# Fitting a nanobody to a SpoIIAA-like protein

How do you grip a surface that mixes acids, bases and grease? On this SpoIIAA-like protein from Maricaulis, the site runs across strands bearing both leucines and aspartates, with loops and helical arginines nearby. Covering the hydrophobic side chains can also strip water from their charged neighbors, a cost that a binder has to repay.

The target sequence: MAPKTCDILVDPAKQIALIDVFGAATIPCLMQAFGELGDHADWDPGFDIMILIGDAPGLESFTLATMEELQAFMRPWNQANRTGARPRTAFVCPDDLKRVIAELWAAMNSPDHWPVEIGVFVTRRQAASWLAQAPL

The starting nanobody (VHH): EVQVVESGGGLVQPGGSLRLSCAASGFSSAFSLYNIGWYRQAPGNQHERVAIIYDDGGTLYPDSVKGRFTISRDNAKNTGYLQMNSLKSEDTAVYYCAAKDADYPGRTYWGQGTQVTVSS

This is the structural model for those sequences.
């Protein structure tokens, strides 16, 4: 059985869900992680999400087509699973190349067209600080 | 420079238990600011993570070990632990400790590994 490359940790006390992408960041992996999150007993649609992008190859080879495929999945998922006021998703991408891809994703999913605000950070602490701030 | 050293591996029968230790030293910042992970690799396979404990104490396990393996840390001793119970033959692998700075990109500090063998 192939090992899992993404894990979910939901922290109700902090009102944050963590998606830990510790293996290859592929479209099936990401879709599976969000599906599991939506079904997670401790998930609340008002929680923010922090996504940790690890060292394994994968994300840096995303194309526009693969991003459009993920967007087609994420739009209905967000509509069904994120109903709180101004939910936020923080990407933690230490690798420079992967961070460029995450920043492109954030630009493609502008909050003017979707209610989820997306931030991209180098460190988990930066992301946590941003999520601790009140939304504007 | 950060160094990590594993210990506690060995031969055990199916159903048995082992406790691995990951002793860390050489931090430019406090050990408590690092995530500690355990990985394993059997011959011919890619490595897999079997446990992680974050700097805030949160833990994650893959389904293959959930309920059997427990990761913990003692920040005063700069040490992480992996308690492995109800061991199965498929748990046979070299186990590696990894320390990753929770705040900064890229640098993972790996130990040399410790062999765990589960056979009757």
């Amino acid at each position: 059985m192939a090992p899992k490359t993404c894990d979910i940790l939901v922290d109700p006390a902090k009102q944050i869900a963590l998606i830990d992408v510790f293996g290859a960041a592929t479209i099936p992996c990401l879709m599976q992680a969000f599906g599991e999150l939506g079904d997670h007993a401790d998930w609340d649609p008002g929680f923010d999400i922090m996504i940790l992008i690890g060292d394994a190859p994968g994300l840096e080879s995303f194309t526009l087509a693969t991003m459009e495929e993920l967007q087609a999945f994420m739009r209905p998922w967000n509509q069904a699973n994120r109903t709180g006021a101004r939910p936020r998703t923080a990407f933690v991408c230490p690798d420079d190349l992967k961070r460029v891809i995450a920043e492109l994703w954030a630009a493609m999913n502008s909050p003017d067209h979707w209610p989820v605000e997306i931030g991209v950070f180098v460190t988990r602490r930066q992301a946590a600080s941003w999520l601790a701030q009140a939304p504007l | 420079e950060v160094q990590v050293v594993e210990s506690g591996g060995g031969l055990v029968q199916p159903g048995g238990s082992l406790r691995l230790s990951c002793a860390a030293s050489g931090f430019s910042s406090a050990f408590s600011l690092y995530n500690i992970g355990w990985y394993r690799q059997a011959p011919g396979n890619q490595h897999e993570r079997v446990a992680i404990i974050y700097d805030d104490g949160g833990t994650l396990y893959p389904d293959s070990v959930k309920g059997r393996f427990t990761i913990s840390r003692d920040n005063a001793k700069n040490t992480g632990y992996l308690q492995m119970n109800s061991l199965k033959s498929e748990d046979t692998a070299v186990y590696y400790c990894a320390a990753k700075d929770a705040d900064y990109p890229g640098r993972t500090y790996w130990g040399q590994g410790t062999q765990v063998t589960v056979s009757s």

Every structure and outcome here is computed, with nothing measured in a lab. Each mutant is built on the best design so far, called the reference, and compared with it. Mutations are always in the binder, whose three variable loops are CDR1, CDR2 and CDR3. Numbering is sequential along each chain and follows no antibody scheme.

## D to E at position 103

The binder's D103, in CDR3, rests against target T123 and R125, forming both a salt bridge with R125 and a hydrogen bond to its backbone. With glutamate here, predicted target engagement is reduced relative to the reference.

The mutant has no reliable pose to inspect. Since the charge is unchanged, the extra methylene may put the carboxylate out of register with its partners.

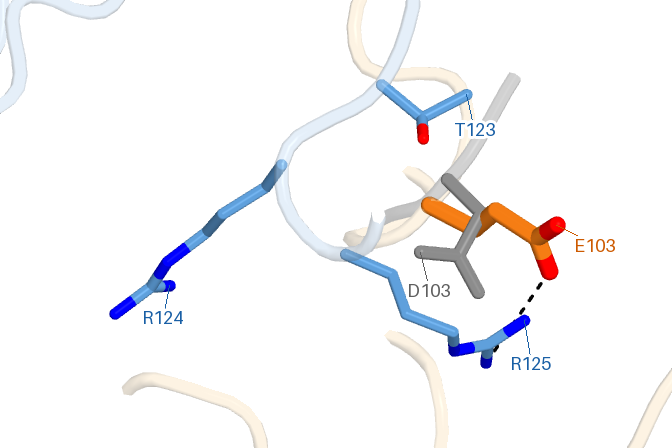
D to E at position 103 beside target T123, R124 and R125, with the old side chain gray, the new one orange and target residues blue. In every panel, a dashed line is a polar contact in that particular model; the text goes by what most predictions agree on, which may be fewer bonds.

## D to E at position 56 and D to T at position 103

In CDR2, D56 forms salt bridges with target K14 and R124, while the binder's D103 holds target R125. Applied to this binder, the two mutations are predicted to be detrimental to binding.

No trustworthy complex emerges. Threonine cannot form a salt bridge, but its effect cannot be separated from that of lengthening residue 56.

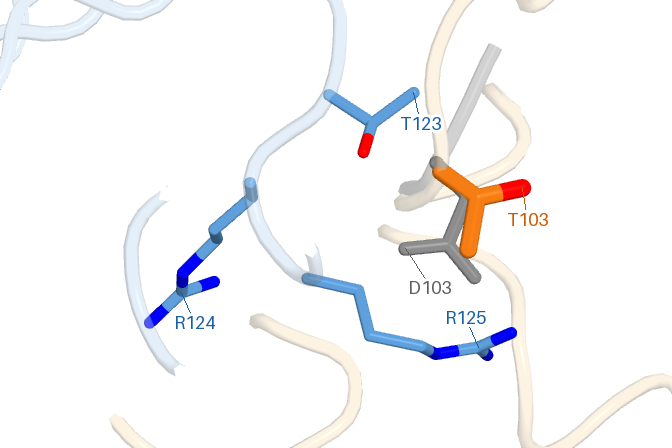
D to T at position 103 near target T123, R124 and R125, with the mutant laid onto the reference pose.

## L to F at position 60 and D to K at position 103

L60, in CDR2, lies across target D7, L9 and D20, and the binder's D103 pairs with target R125. In silico, this mutant's predicted affinity declines relative to the reference.

Its placement is uncertain. Lysine could be repelled by target R125, although this pair alone cannot assign the blame.

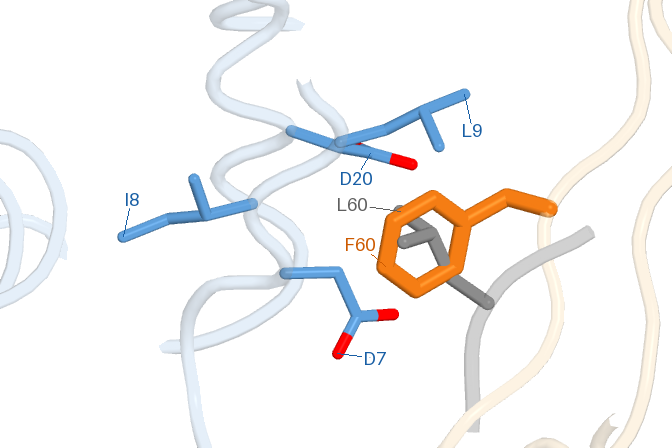
L to F at position 60, with target D7, I8, L9 and D20.

## N to R at position 35 and K to P at position 100

N35, in CDR1, only grazes target R124, while K100, in CDR3, forms a salt bridge with the target's D55. The predicted effect of replacing both is reduced engagement.

The modelled pose is too doubtful to read. Arginine brings positive charge toward target R124, and proline removes a charge while constraining the backbone, so either could be responsible.

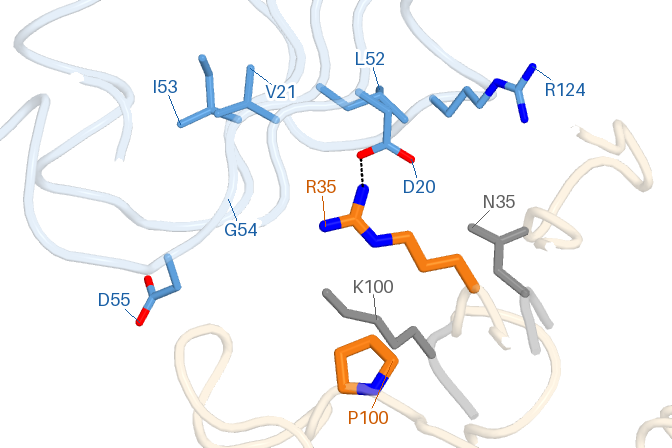
N to R at position 35 and K to P at position 100, among target residues including D20, D55 and R124.

## I to K at position 52 and P to N at position 105

I52, in CDR2, makes glancing contact with target D20, and P105, in CDR3, sits against target P94. Together, these mutations are predicted to harm binding.

Again, no dependable pose is available. Both exchange nonpolar side chains for polar ones, which might disturb packing at the interface or within the nanobody.

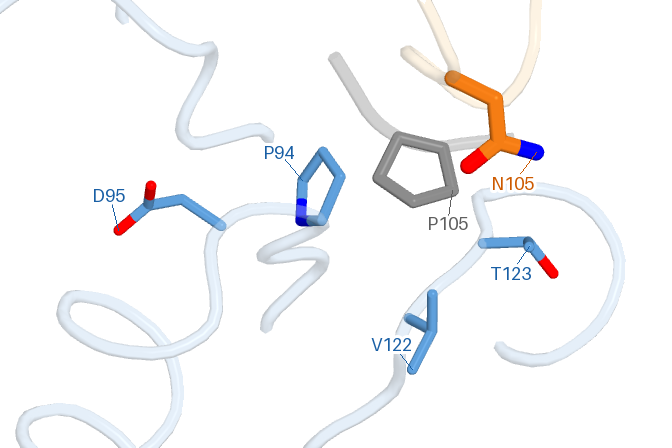
P to N at position 105, with target P94, D95, V122 and T123.

## N to D at position 35

The reference is still the starting design, whose N35 just reaches target R124. With aspartate here, computed affinity improves, and this mutant becomes the reference.

D35 forms a salt bridge with target R124. Aspartate is nearly the same size as asparagine, so it probably adds attraction without demanding room. Elsewhere, binder Y54 and L60 gain contacts with target L9 and I8, respectively. Binder D56 now sits near the like-charged target D11, and framework R49 loses its salt bridge to target D7.

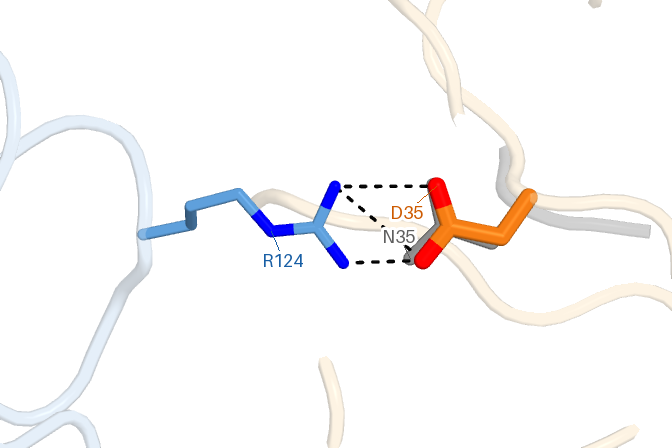
N to D at position 35, with target R124.

## D to Y at position 56

The binder's D56 has mixed company: a salt bridge with target K14 and a nearby acid, target D11. Tyrosine reduces predicted engagement relative to the reference.

Y56 leans on target L9, and binder R49 regains target D7. In this background, those contacts apparently do not make up for the lost pairing with the lysine.

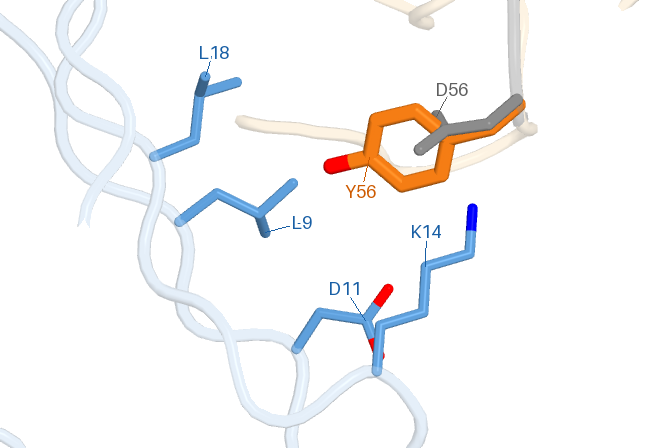
D to Y at position 56, with target L9, D11, K14 and L18.

## T to R at position 59

T59, in CDR2, only brushes target L9. Applied to this binder, arginine is predicted to be neutral for binding, and the reference stays as it is.

R59 makes the same marginal contact, suggesting that this side chain has little to do with the target.

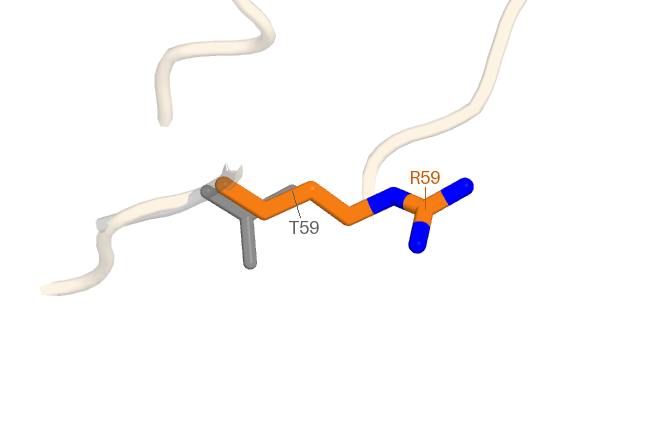
T to R at position 59, with no target residue close enough to draw.

## D to L at position 56 and L to Y at position 60

Binder D56 pairs with target K14, while binder L60 covers target D7, I8 and L9. The double mutant's computed affinity falls below that of the reference.

L56 holds target K14 only through a backbone hydrogen bond. Y60 hydrogen-bonds to target K4 and D7 but packs against D7 alone, which binder R49 also regains. The lost charge pair or the reduced strand coverage could outweigh these new bonds.

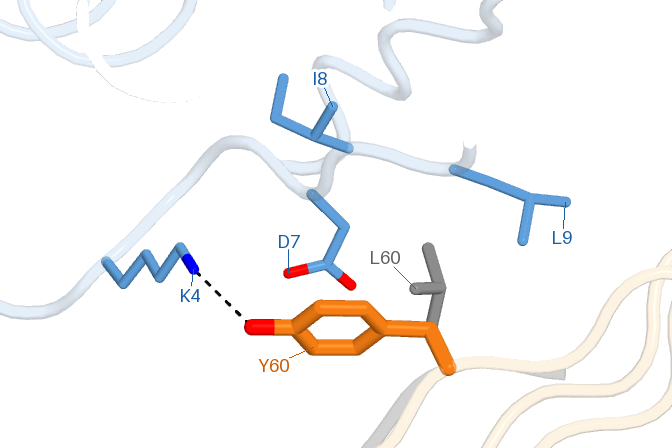
L to Y at position 60, with target K4, D7, I8 and L9.

## L to S at position 33 and G to D at position 106

L33, in CDR1, scarcely meets target R125, and G106, in CDR3, has no consistent target contact. Predicted engagement is greatly improved, and both mutations enter the reference.

S33 makes no lasting contact, whereas D106 settles against the target's loop residues G54, D55 and P94, despite the nearby negative charge of target D95. Binder R49 and K100 gain salt bridges to target D7 and D20, respectively, and binder A102 gains a backbone hydrogen bond to target R124. A better-seated CDR3 is a plausible explanation, but this comparison cannot divide the credit between the mutations.

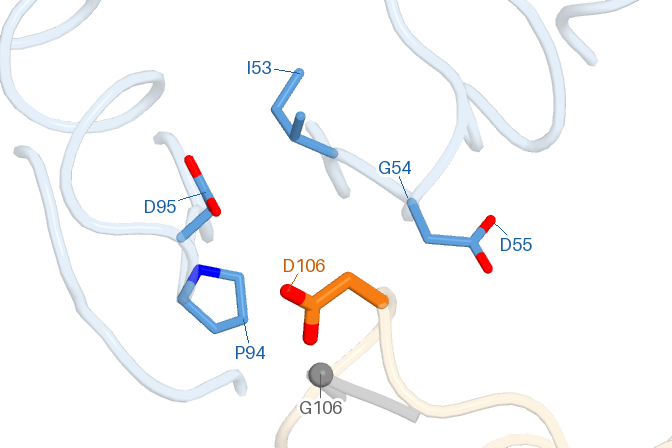
G to D at position 106 near target G54, D55, P94 and D95, with the old binder laid onto the new pose.

## Y to D at position 54

Y54, in CDR2, covers target L9, L18 and D20 and hydrogen-bonds to that aspartate. The mutation is predicted to be detrimental to binding.

D54 finds a salt bridge with target K14, but the pose shifts. Binder R49 leaves target F22, and the binder's D55 loses its salt bridge to target R124. A small acid seems a poor substitute for a ring that covers leucines while donating a hydrogen bond.

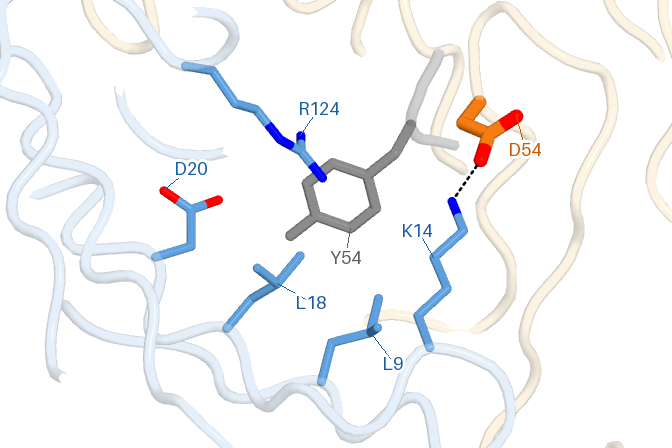
Y to D at position 54, with target L9, K14, L18, D20 and R124.

## Y to P at position 54 and D to L at position 103

Binder Y54 lies on the target's strands, while binder D103 engages target T123 through R125, including a backbone-to-backbone hydrogen bond with R124. In silico, predicted affinity drops far below that of the reference.

No credible pose remains. Losing aromatic packing in one place and a charge pair in another probably removes two supports at once, though their shares are unknown.

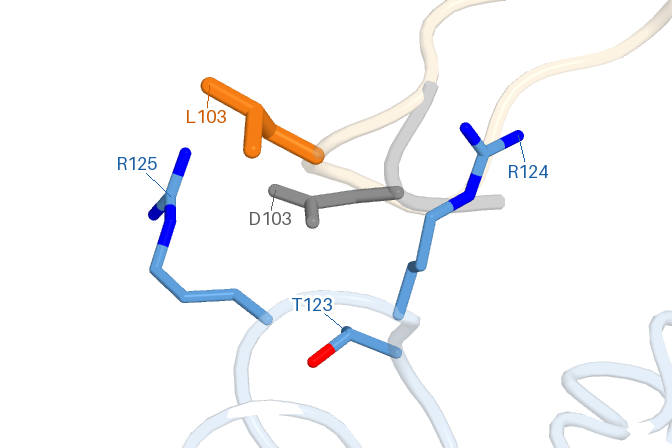
D to L at position 103 near target T123, R124 and R125, with the mutant laid onto the reference pose.

## D to Y at position 106

The binder's D106 nestles against target G54, D55 and P94. With tyrosine here, predicted engagement is sharply reduced.

Y106 contacts target V122 instead, and the pose moves. Binder K100 switches from target D20 to target D55, and binder A102 loses its hydrogen bond to target R124. The ring is probably too bulky for the space that aspartate occupies.

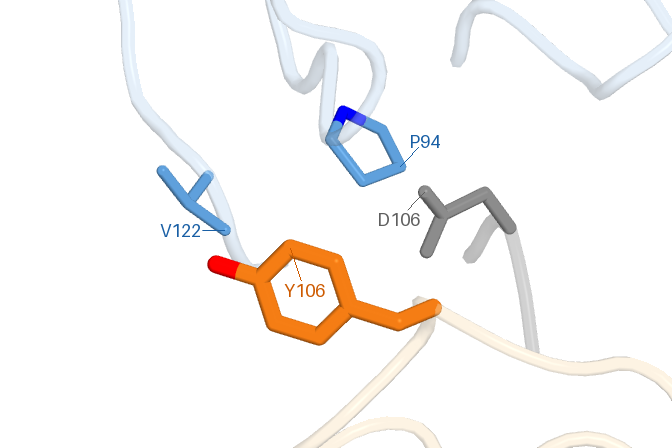
D to Y at position 106 near target P94 and V122, with the old binder laid onto the new pose.

## L to F at position 60

The binder's L60 spans target D7, I8 and L9. On its own, phenylalanine is predicted to be neutral for binding, so leucine stays.

F60 still touches target D7 and L9, suggesting that either hydrophobic side chain can cover this strand. That casts suspicion on the lysine at position 103 in the earlier double mutant, although the background has since changed.

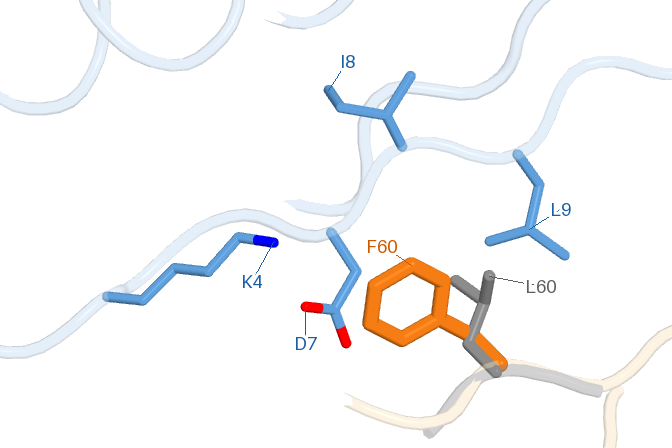
L to F at position 60, with target K4, D7, I8 and L9.

## Y to V at position 104

Y104, in CDR3, spreads over target P94, V122 and T123. The valine mutant's computed affinity declines relative to the reference.

V104 only skims target T123. Other contacts rearrange, with binder R49 losing target D7 and binder K100 trading target D20 for target D55. Valine is hydrophobic, but apparently too short to span this patch.

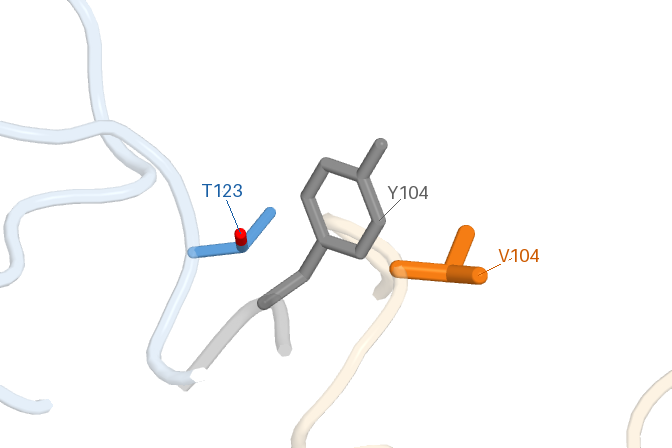
Y to V at position 104 near target T123, with the old binder laid onto the new pose.

## D to F at position 103

The binder's D103 ties into target T123, R124 and R125 through packing, hydrogen bonds and a salt bridge. The predicted effect of phenylalanine is a large reduction in engagement.

F103 rests on target R125 with none of those polar bonds, and binder K100, A102 and Y104 each lose a contact. Taken with the glutamate result, this suggests that the position needs both negative charge and short reach.

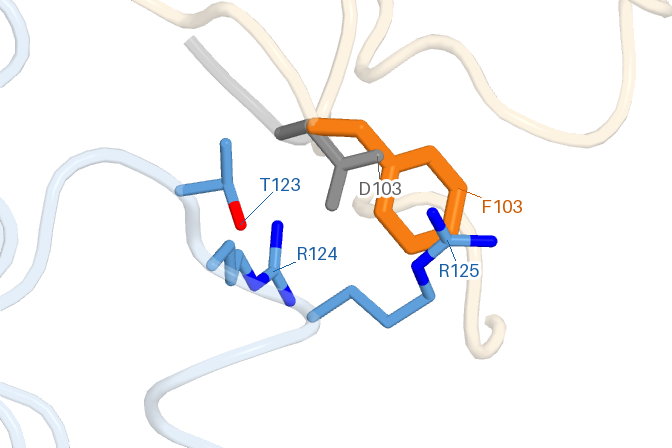
D to F at position 103, with target T123, R124 and R125.

## K to R at position 100

In the reference, K100 forms a salt bridge with target D20. Applied to this binder, arginine is predicted to be beneficial for binding, and it is carried forward.

R100 keeps that bridge despite lying near the positive target R124, and framework Y39 gains contact with target F22. Arginine's broad guanidinium group may meet the carboxylate with better geometry, though the contacts alone do not establish this.

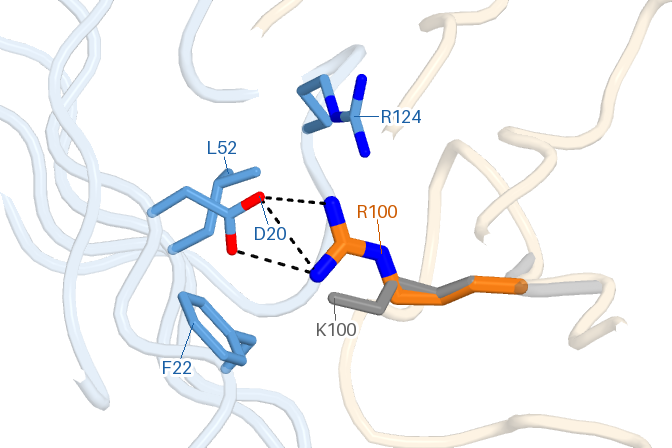
K to R at position 100, with target D20, F22, L52 and R124.

## D to Y at position 56 in the updated reference

The binder's D56 still pairs with target K14 while sitting near target D11. In silico, the tyrosine mutant's predicted affinity is on par with the reference, which keeps its aspartate.

Y56 makes only faint contact with target L9 and K14. The same mutation fares worse in the earlier background, so perhaps the contacts since gained around CDR3 make this salt bridge more dispensable.

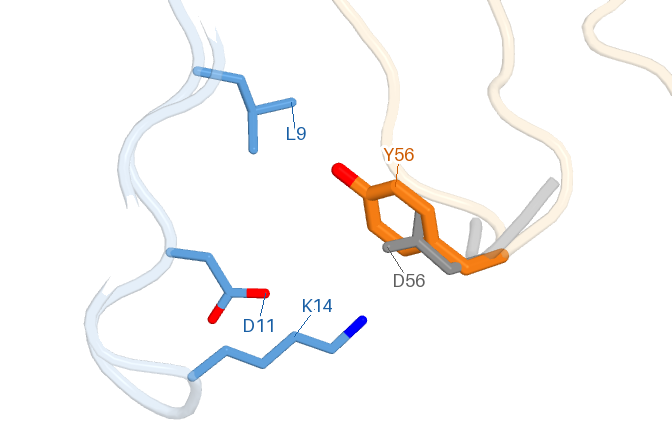
D to Y at position 56, with target L9, D11 and K14.

## The resulting design

The best design overall: EVQVVESGGGLVQPGGSLRLSCAASGFSSAFSSYDIGWYRQAPGNQHERVAIIYDDGGTLYPDSVKGRFTISRDNAKNTGYLQMNSLKSEDTAVYYCAARDADYPDRTYWGQGTQVTVSS

It carries N to D at position 35, L to S at position 33, G to D at position 106 and K to R at position 100. Its interface is modelled with confidence, and its predicted binding is far better than that of the starting nanobody.

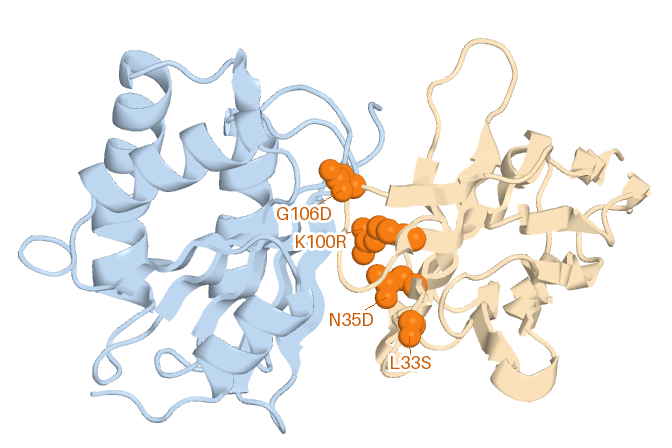
The whole final complex, with the target pale blue, the binder pale orange and side chains that differ from the start as orange spheres.

## What this target wants from a binder

The predictions favor matching charge locally. Binder aspartates at positions 35 and 55 pair with target R124, and another at 103 pairs with target R125. Every mutant that replaces D103 fares worse. Across the site, the target's acids take positive partners: binder R49 bridges target D7 and D20, and position 100 also reaches target D20, with arginine preferred over lysine.

Shape appears to matter alongside charge. The favored binder has tyrosine at 54 over the target's strand leucines, tyrosine at 104 and proline at 105 against target P94, and leucine or phenylalanine at 60. A compact aspartate at 106, introduced together with serine at 33, fits against the target's loops. Position 59 tolerates arginine, while the value of aspartate at 56 depends on the background.

The predictions argue against lengthening or neutralizing the acid at 103, replacing the tyrosine at 54 or 104 with a small side chain, and putting a bulky ring at 106. A new salt bridge or hydrogen bond is expected to help only if it is worth more than the contacts it displaces.